# A minibinder against a Rhodospirillales sulfurtransferase

The target was a sulfurtransferase from Rhodospirillales, or possibly one domain of it.

Target sequence: MSGGTLSDATTVRTSSSEGYAGDIPAAETWQHLAGDTEAVLVDVRTNAEWSYVGVPDLTSLDKRPLNVSWKLFPAMTENADFQGQLEAAGLQPGQRLFFLCRSGVRSRAAARAMTEAGLGPCYNISDGFEGDRSEAKRRGAMGGWRHAGLPWVQE

Starting binder sequence: QKDFRNSPFSERERLYFLLSRISDFDPAFVRSYFSLSDEEIKRRIKELIRDDEELRELFRRLIGD

In silico complex, binder last:
Amino acid sequence: MSGGTLSDATTVRTSSSEGYAGDIPAAETWQHLAGDTEAVLVDVRTNAEWSYVGVPDLTSLDKRPLNVSWKLFPAMTENADFQGQLEAAGLQPGQRLFFLCRSGVRSRAAARAMTEAGLGPCYNISDGFEGDRSEAKRRGAMGGWRHAGLPWVQE
Amino acid sequence: QKDFRNSPFSERERLYFLLSRISDFDPAFVRSYFSLSDEEIKRRIKELIRDDEELRELFRRLIGD
Repeated sequence: MSGGTLSDATTVRTSSSEGYAGDIPAAETWQHLAGDTEAVLVDVRTNAEWSYVGVPDLTSLDKRPLNVSWKLFPAMTENADFQGQLEAAGLQPGQRLFFLCRSGVRSRAAARAMTEAGLGPCYNISDGFEGDRSEAKRRGAMGGWRHAGLPWVQE
Repeated sequence: QKDFRNSPFSERERLYFLLSRISDFDPAFVRSYFSLSDEEIKRRIKELIRDDEELRELFRRLIGD
């Protein structure tokens, strides 16, 4: 409860003026998830990524990620039912949504789209699950959920 | 370690996953391979990952030698 009731400019990192509530690194996102029982992690990666790369483990927070793909494997076509699938989870008005993808690109698009749809506040986990591979390091060697040492499982 | 070849994904789909990782999930890149045979896709992936040890290990686990 403490984290969610203390939100405002002091608890939300400044985002660009691009139509969502803010970019937040994975390590800081953990603090919000731990401190706000209503906050939801939305993992927008593909089903293949969930299977082959691993997933966040929120069991210590008594939470489960909401898994809804932004693009559909293997053709990577847009998921036309993304909003409907997300809403079917029974979200309540004002629940903070933290969107996660591999490196922050898909999740930024999802955060913008859901903000426009009236959900949120919507945050982008800017360093993703695995971080940015173009910065020289591979899978979990840069920023991101795994590099930050946050709990995750690989099947 | 896990043998990913026993997953619910076909070998063709596992090849597409490798292409997705190589291209940072660029749909146009992945779809450009849809008309190629599995053998041609494998050959091109091997060229693309030649200098990337992590991707070569992933290829071995998903596809084989």

All structures and binding outcomes described here came from computation, and none was measured.

## The binder's helices along the Phe73 loop

The first design changed phenylalanine 34 to alanine in the binder's helix 2, where the ring had rested on the target's Ala75. It ranked about level with the starting design and was not kept. Ala34 made no lasting contact, and the binder also lost the packing of Tyr16 on Phe73 and the hydrogen bond from Arg31 to the Ala75 backbone. These contacts apparently contributed little.

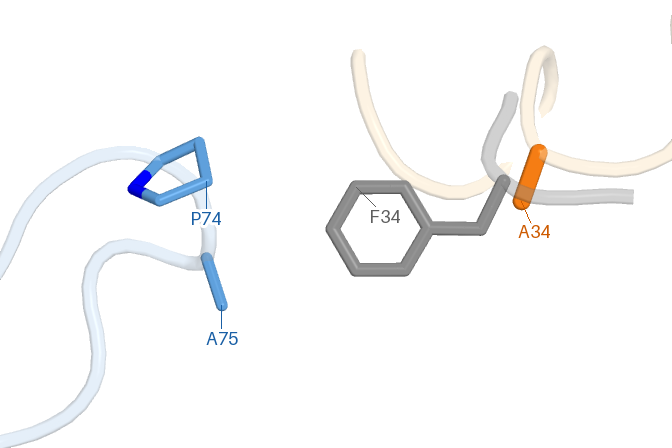
Phenylalanine 34 to alanine beside the target's Pro74 and Ala75, with the old side chain in gray, the new one in orange and target residues in blue. Each close-up shows one of several predicted models, with close polar atoms joined by dashes; a bond that most other predictions lack is treated as absent in the text.

The next design combined glutamate 13 to tyrosine, tyrosine 16 to phenylalanine and phenylalanine 25 to leucine. In helix 1, Glu13 had lain against the target's Phe73 and Tyr16 against Phe73 and Pro74, while Phe25, in the following loop, had touched Glu49 and Arg102. It ranked far worse, and the binder could not be placed reliably. A bulky ring at 13 may have crowded Phe73, or leucine may have been a poor substitute for the flat ring at 25, but the effects could not be separated.

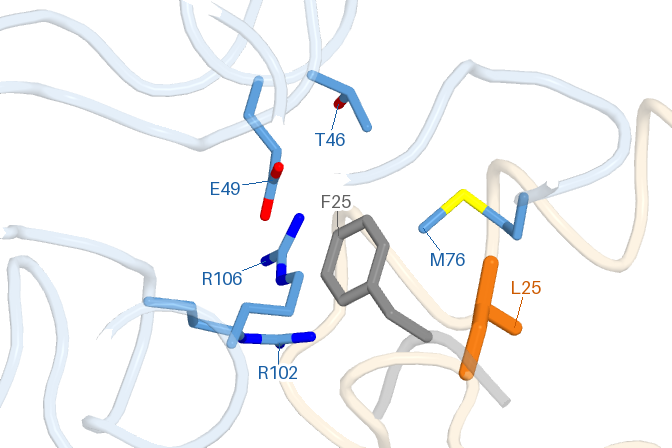
Phenylalanine 25 to leucine, with the target's Thr46, Glu49, Met76, Arg102 and Arg106.

## The N-terminal loop and the start of helix 2

Phenylalanine 4 to tyrosine was paired with proline 27 to glycine. Phe4 had leaned on the target's Tyr52, and Pro27, in helix 2, on Met76. The modelled interface improved, making this the best design so far. Tyr4 had no persistent contact in this model and Gly27 only grazed Ala75 and Met76, but the binder's Arg31 now packed against Ala75. Removing the proline ring may have let helix 2 settle differently, although neither substitution was tested alone.

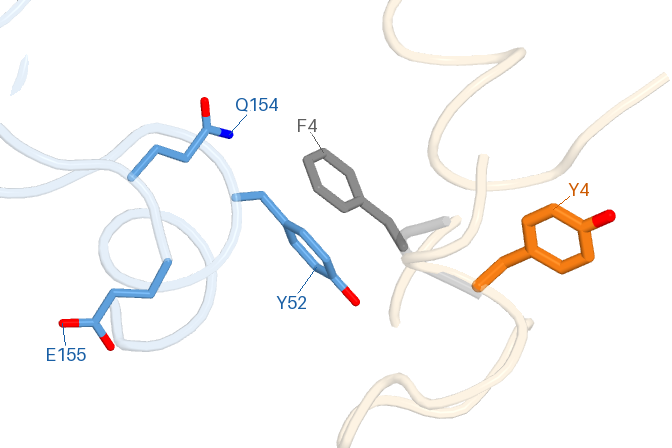
Phenylalanine 4 to tyrosine, with the target's Tyr52, Gln154 and Glu155.

On that background, lysine 2 to arginine altered a loop residue with no regular contact on the target. The ranking hardly moved, and the substitution was set aside. Arg2 found no partner either, so exchanging one flexible positive side chain for another probably changed little.

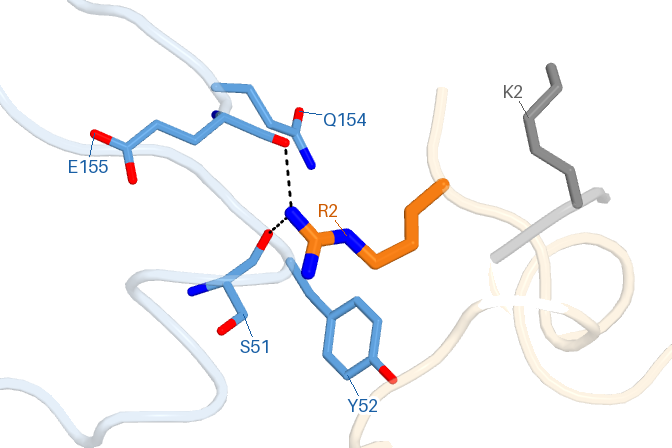
Lysine 2 to arginine in overlaid binders, with the target's Ser51, Tyr52, Gln154 and Glu155.

Aspartate 3 to methionine changed the neighbouring residue, also free of the target. Predicted binding was about the same, and the best design so far stood. Met3 remained unengaged, and a backbone hydrogen bond that appeared between the binder's Phe25 and the target's Lys71 brought no evident benefit.

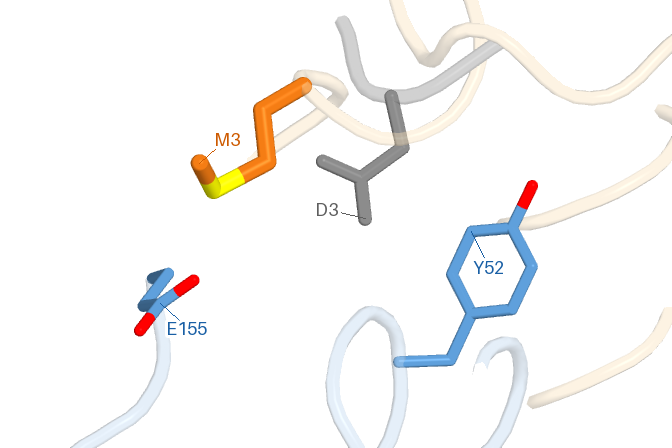
Aspartate 3 to methionine, with the target's Tyr52 and Glu155.

## The surface around Tyr52 and Phe73, and the Arg133 edge

Arginine 14 to methionine, phenylalanine 17 to tryptophan and arginine 31 to tyrosine came together. Arg14 had packed on the target's Tyr52, and Phe17, on the same face of helix 1, had sat among Ala48, Glu49, Tyr52 and Phe73. Arg31 had lain on Ala75 and hydrogen-bonded to its backbone. This design ranked far below the best so far and gave no trustworthy binding pose. Tryptophan may have been too large for the space at 17, though the loss of either arginine could also have mattered.

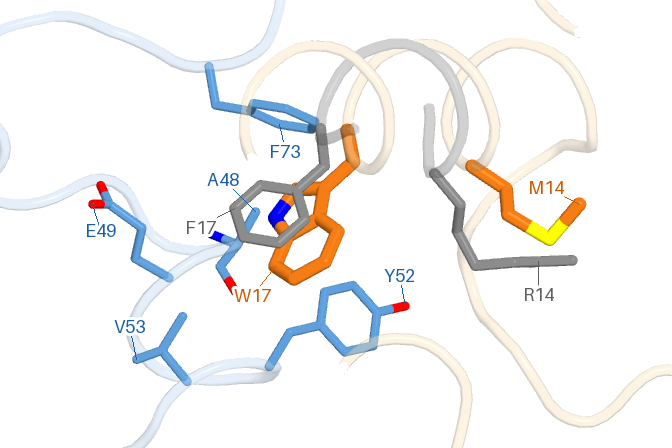
Phenylalanine 17 to tryptophan and arginine 14 to methionine, overlaid on the earlier pose, with the target's Ala48, Glu49, Tyr52, Val53 and Phe73.

Another design exchanged aromatic rings: tyrosine 16 to phenylalanine, phenylalanine 17 to histidine and phenylalanine 25 to tryptophan. Tyr16 had covered the target's Phe73 and Pro74, and Phe17 had touched Ala48, Glu49, Tyr52 and Phe73. Phe25 by now reached Glu49, Met76, Arg102 and Arg106. The combination was predicted to diminish binding. Phe16 kept its partners, but His17 lost Glu49, Trp25 lost Arg106, and the salt bridge from the binder's Arg21 to Glu130 disappeared. New contacts from the binder's Tyr4 to the Tyr52 backbone and from Phe34 to Pro74 did not compensate. The smaller, more polar histidine plausibly filled its site less well, and tryptophan may have fitted awkwardly at 25.

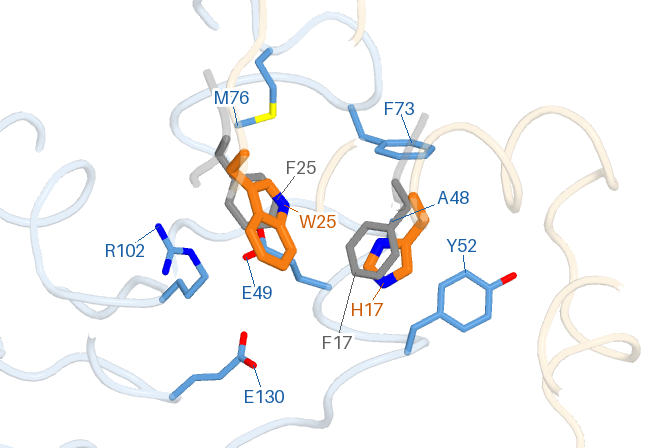
Phenylalanine 25 to tryptophan and phenylalanine 17 to histidine, with target residues including Glu49, Tyr52, Phe73, Met76, Arg102 and Glu130.

Glutamate 13 to tryptophan and phenylalanine 17 to tyrosine were then joined by arginine 61 to serine. Glu13 and Phe17 had both touched the target's Phe73, Phe17 from its seat by Ala48, Glu49 and Tyr52, whereas Arg61 in helix 4 had no stable contact. The ranking fell sharply, and no dependable pose emerged. A large ring at 13 was again a suspect, as was a hydroxyl pushed into the close packing at 17.

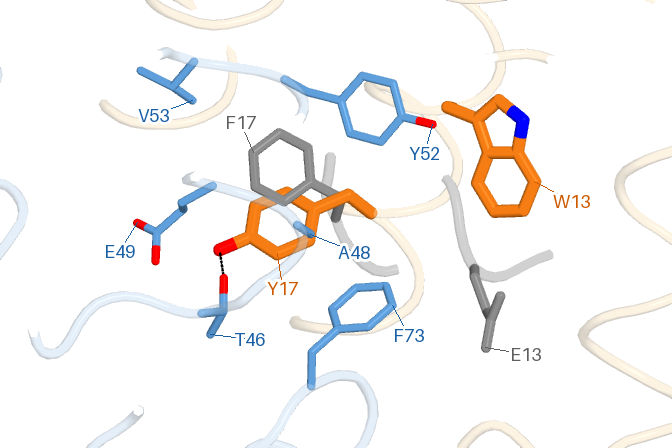
Phenylalanine 17 to tyrosine and glutamate 13 to tryptophan, with target residues including Ala48, Glu49, Tyr52 and Phe73.

Aspartate 52 to serine changed a binder loop residue that had formed a salt bridge with the target's Arg133. The design ranked much as before and was not carried forward. Ser52 made no replacement contact, which suggested that the ion pair had been worth little, as is common where water competes for the charges.

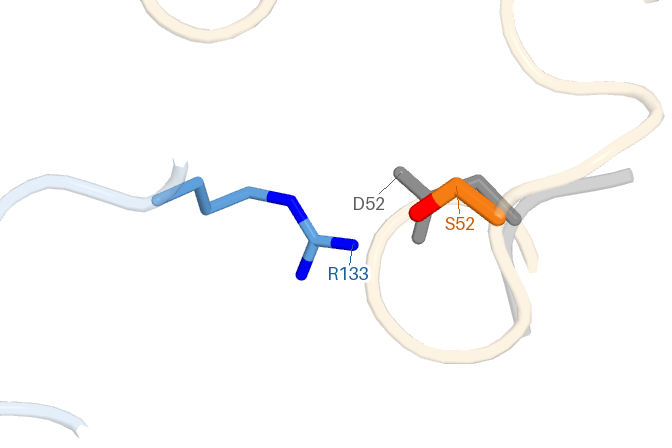
Aspartate 52 to serine in the binder, with the target's Arg133.

Phenylalanine 9 to tyrosine was combined with phenylalanine 17 to methionine. Phe9, in the loop before helix 1, had packed against the target's Asn47, Ala48, Tyr52 and Phe73, sharing much of that surface with Phe17. The modelled interface deteriorated severely. Tyr9 lost Asn47, Met17 lost Glu49, and the binder's Arg14 came off Tyr52, although Lys2 now touched it. This largely nonpolar patch seemed to prefer plain phenyl rings, but either the added hydroxyl or the flexible methionine could have been responsible.

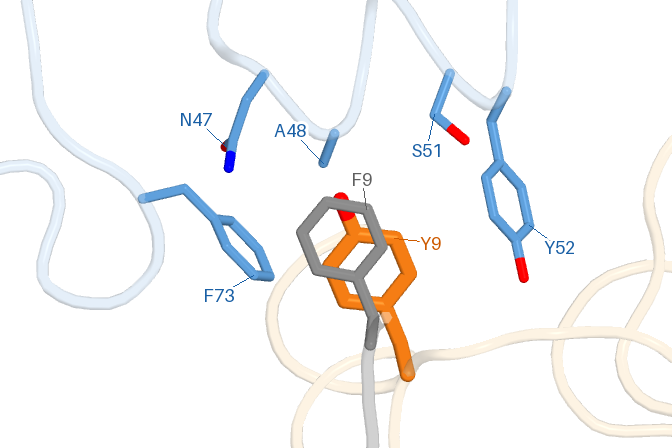
Phenylalanine 9 to tyrosine, with the target's Asn47, Ala48, Ser51, Tyr52 and Phe73.

## The N-terminus and the helix 2 contact

Aspartate 3 to lysine reversed the charge at a binder position with no regular target contact. It was predicted to boost binding and became the best design so far. Lys3 formed no lasting contact either, so direct interactions did not explain the gain. A longer-range attraction to acidic target residues was possible, and would fit the lack of benefit from neutral methionine.

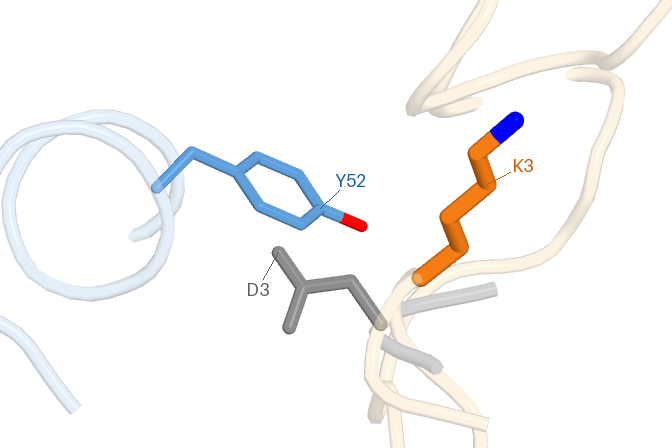
Aspartate 3 to lysine, with the target's Tyr52.

With Lys3 in place, glutamine 1 to methionine changed the binder's first residue, which had no settled contact with the target. This design ranked worse and was dropped. Met1 was equally unattached, leaving no visible reason for the decline.

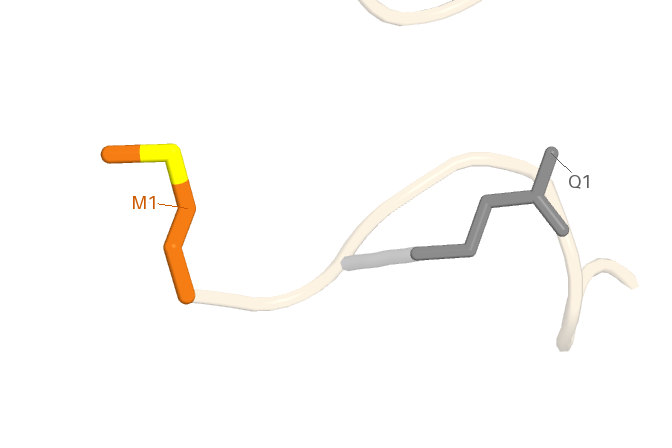
Glutamine 1 to methionine in overlaid binders, with no target residue near enough to be drawn.

Glutamine 1 to methionine was then tried together with lysine 2 to arginine and phenylalanine 34 to alanine. Of the old residues, only Phe34 had held a contact, with the target's Ala75. The trio ranked better, and all three substitutions entered the best design so far. None of the new side chains engaged the target steadily. Elsewhere in the binder, Glu13 reached Pro74, Val30 packed on Met76 and Arg31 hydrogen-bonded to the Met76 backbone, while Tyr16 left Phe73. Removing the ring at 34 may have let helix 2 lie closer to this target loop. Separately, however, Met1 had been unfavorable and the other two neutral in earlier backgrounds, so none could take the credit alone.

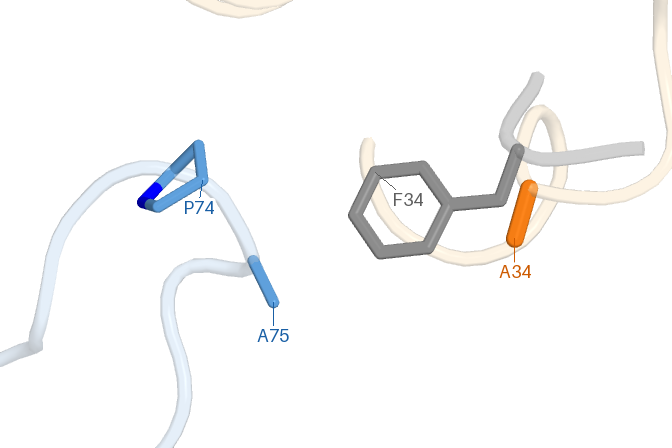
Phenylalanine 34 to alanine, with the target's Pro74 and Ala75.

## Around Pro74 and Arg102, and the binder's outlying positions

Phenylalanine 29 to tyrosine added a hydroxyl to a helix 2 residue that had no sustained target contact. Predicted binding diminished. Tyr29 did not engage the target, and although the binder's Tyr16 regained Phe73, Glu13 lost Pro74, Val30 lost Met76 and Phe25 lost its backbone hydrogen bond to Lys71. The effect was probably indirect, perhaps a shift in how the helices sat.

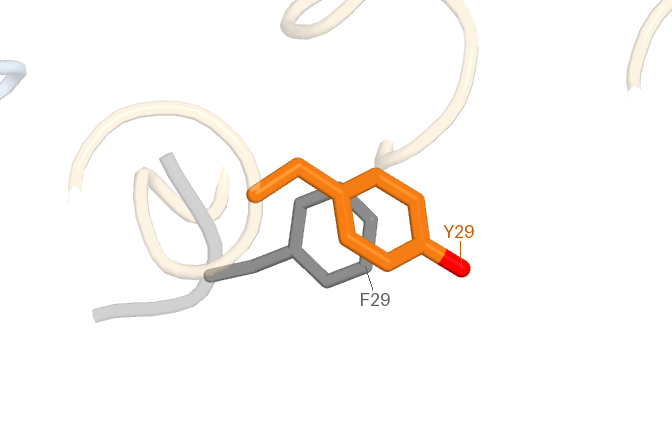
Phenylalanine 29 to tyrosine, with no target residue within drawing range.

Aspartate 24 to asparagine neutralized a binder loop residue that had made a salt bridge to the target's Arg102 and a hydrogen bond to Ser103. The ranking was essentially unchanged, and aspartate stayed. Asn24 hydrogen-bonded to both residues, suggesting that a polar group of the right shape mattered more here than the charge.

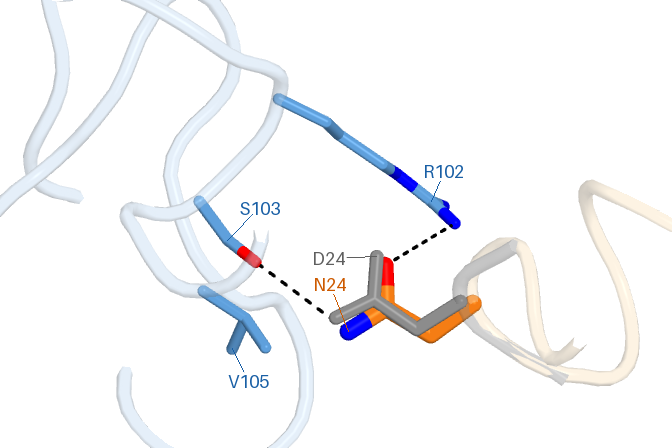
Aspartate 24 to asparagine, with the target's Arg102, Ser103 and Val105.

Lysine 3 to asparagine removed the positive charge from a residue still without a fixed partner. It ranked on a par with the best design so far and was not adopted. Asn3 also stayed unengaged. This weakened the idea that position 3 needed a positive charge, at least with Arg2 beside it.

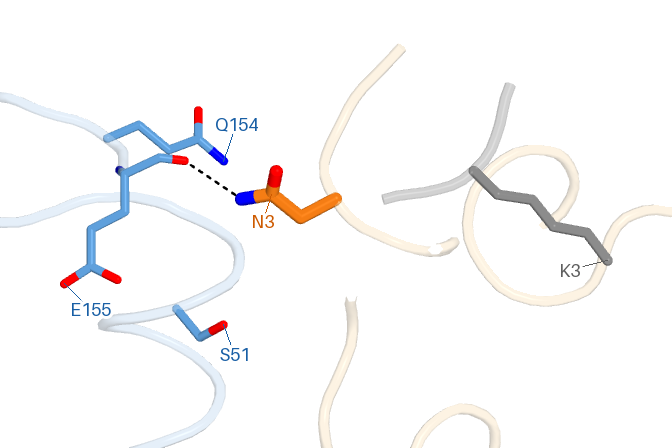
Lysine 3 to asparagine in overlaid binders, with the target's Ser51, Gln154 and Glu155.

Phenylalanine 29 to tyrosine returned alongside two substitutions in the binder's helix 3, arginine 43 to glutamate and leucine 48 to lysine. None of the old residues had a regular target contact. The modelled interface deteriorated. Tyr29 now hydrogen-bonded to the target's Pro74 backbone, Val30 gained Pro74 and Ala75, and Tyr16 regained Phe73. However, Glu13 lost Pro74, and Arg102 lost both its backbone hydrogen bond with the binder's Arg21 and its salt bridge with Asp24. Glu43 and Lys48 stayed clear of the target. Since Tyr29 had been unfavorable alone, it may have accounted for the decline, though the helix 3 substitutions could also have disturbed the fold.

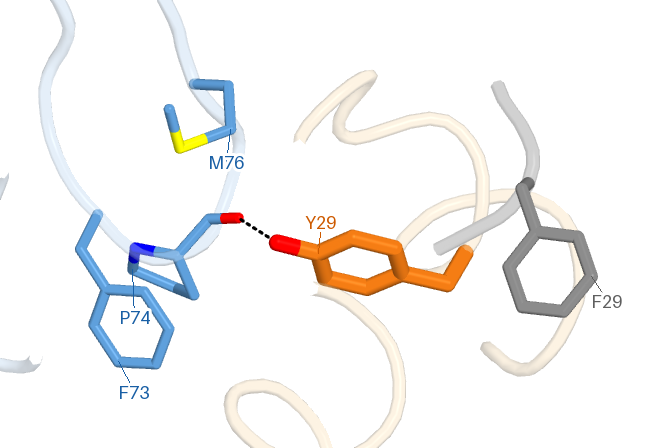
Phenylalanine 29 to tyrosine in overlaid binders, with the target's Phe73, Pro74 and Met76.

## The whole interface

The best design overall carried Met1, Arg2, Lys3, Tyr4, Gly27 and Ala34. It ranked far better than the starting design, and its interface was predicted with confidence.

Final binder sequence: MRKYRNSPFSERERLYFLLSRISDFDGAFVRSYASLSDEEIKRRIKELIRDDEELRELFRRLIGD

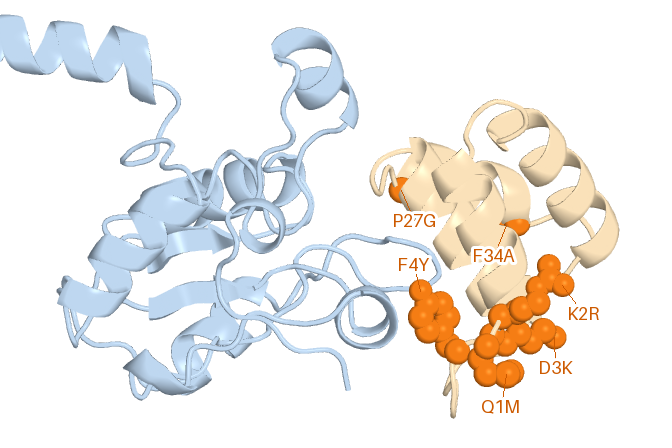
The final complex, with the target in pale blue, the binder in pale orange and the side chains that differ from the start as orange spheres.

The predictions favored keeping phenylalanine at binder positions 9 and 17, against the target's Ala48, Tyr52 and Phe73, and at 25, among Thr46, Glu49, Met76, Arg102 and Arg106. Every design that replaced one of these rings ranked worse or far worse, although each carried more than one substitution. Around this core, the binder's Tyr4, Ser7, Arg14 and Leu62 met Tyr52, while Glu13, Tyr16, Val30 and Arg31 lined the target loop from Phe73 to Thr77. Small residues at 27 and 34 were favored in combination with other changes.

Among the polar contacts, the binder's Arg21 paired with Glu130 in the best model, and position 24 accepted either aspartate or asparagine against Arg102 and Ser103. The salt bridge from binder position 52 to Arg133 appeared dispensable, and lysine or asparagine at 3 served about equally well. The predictions argued against tyrosine at 29 and, less directly, against large aromatics at 13 and any change to the size or polarity of the core phenylalanines.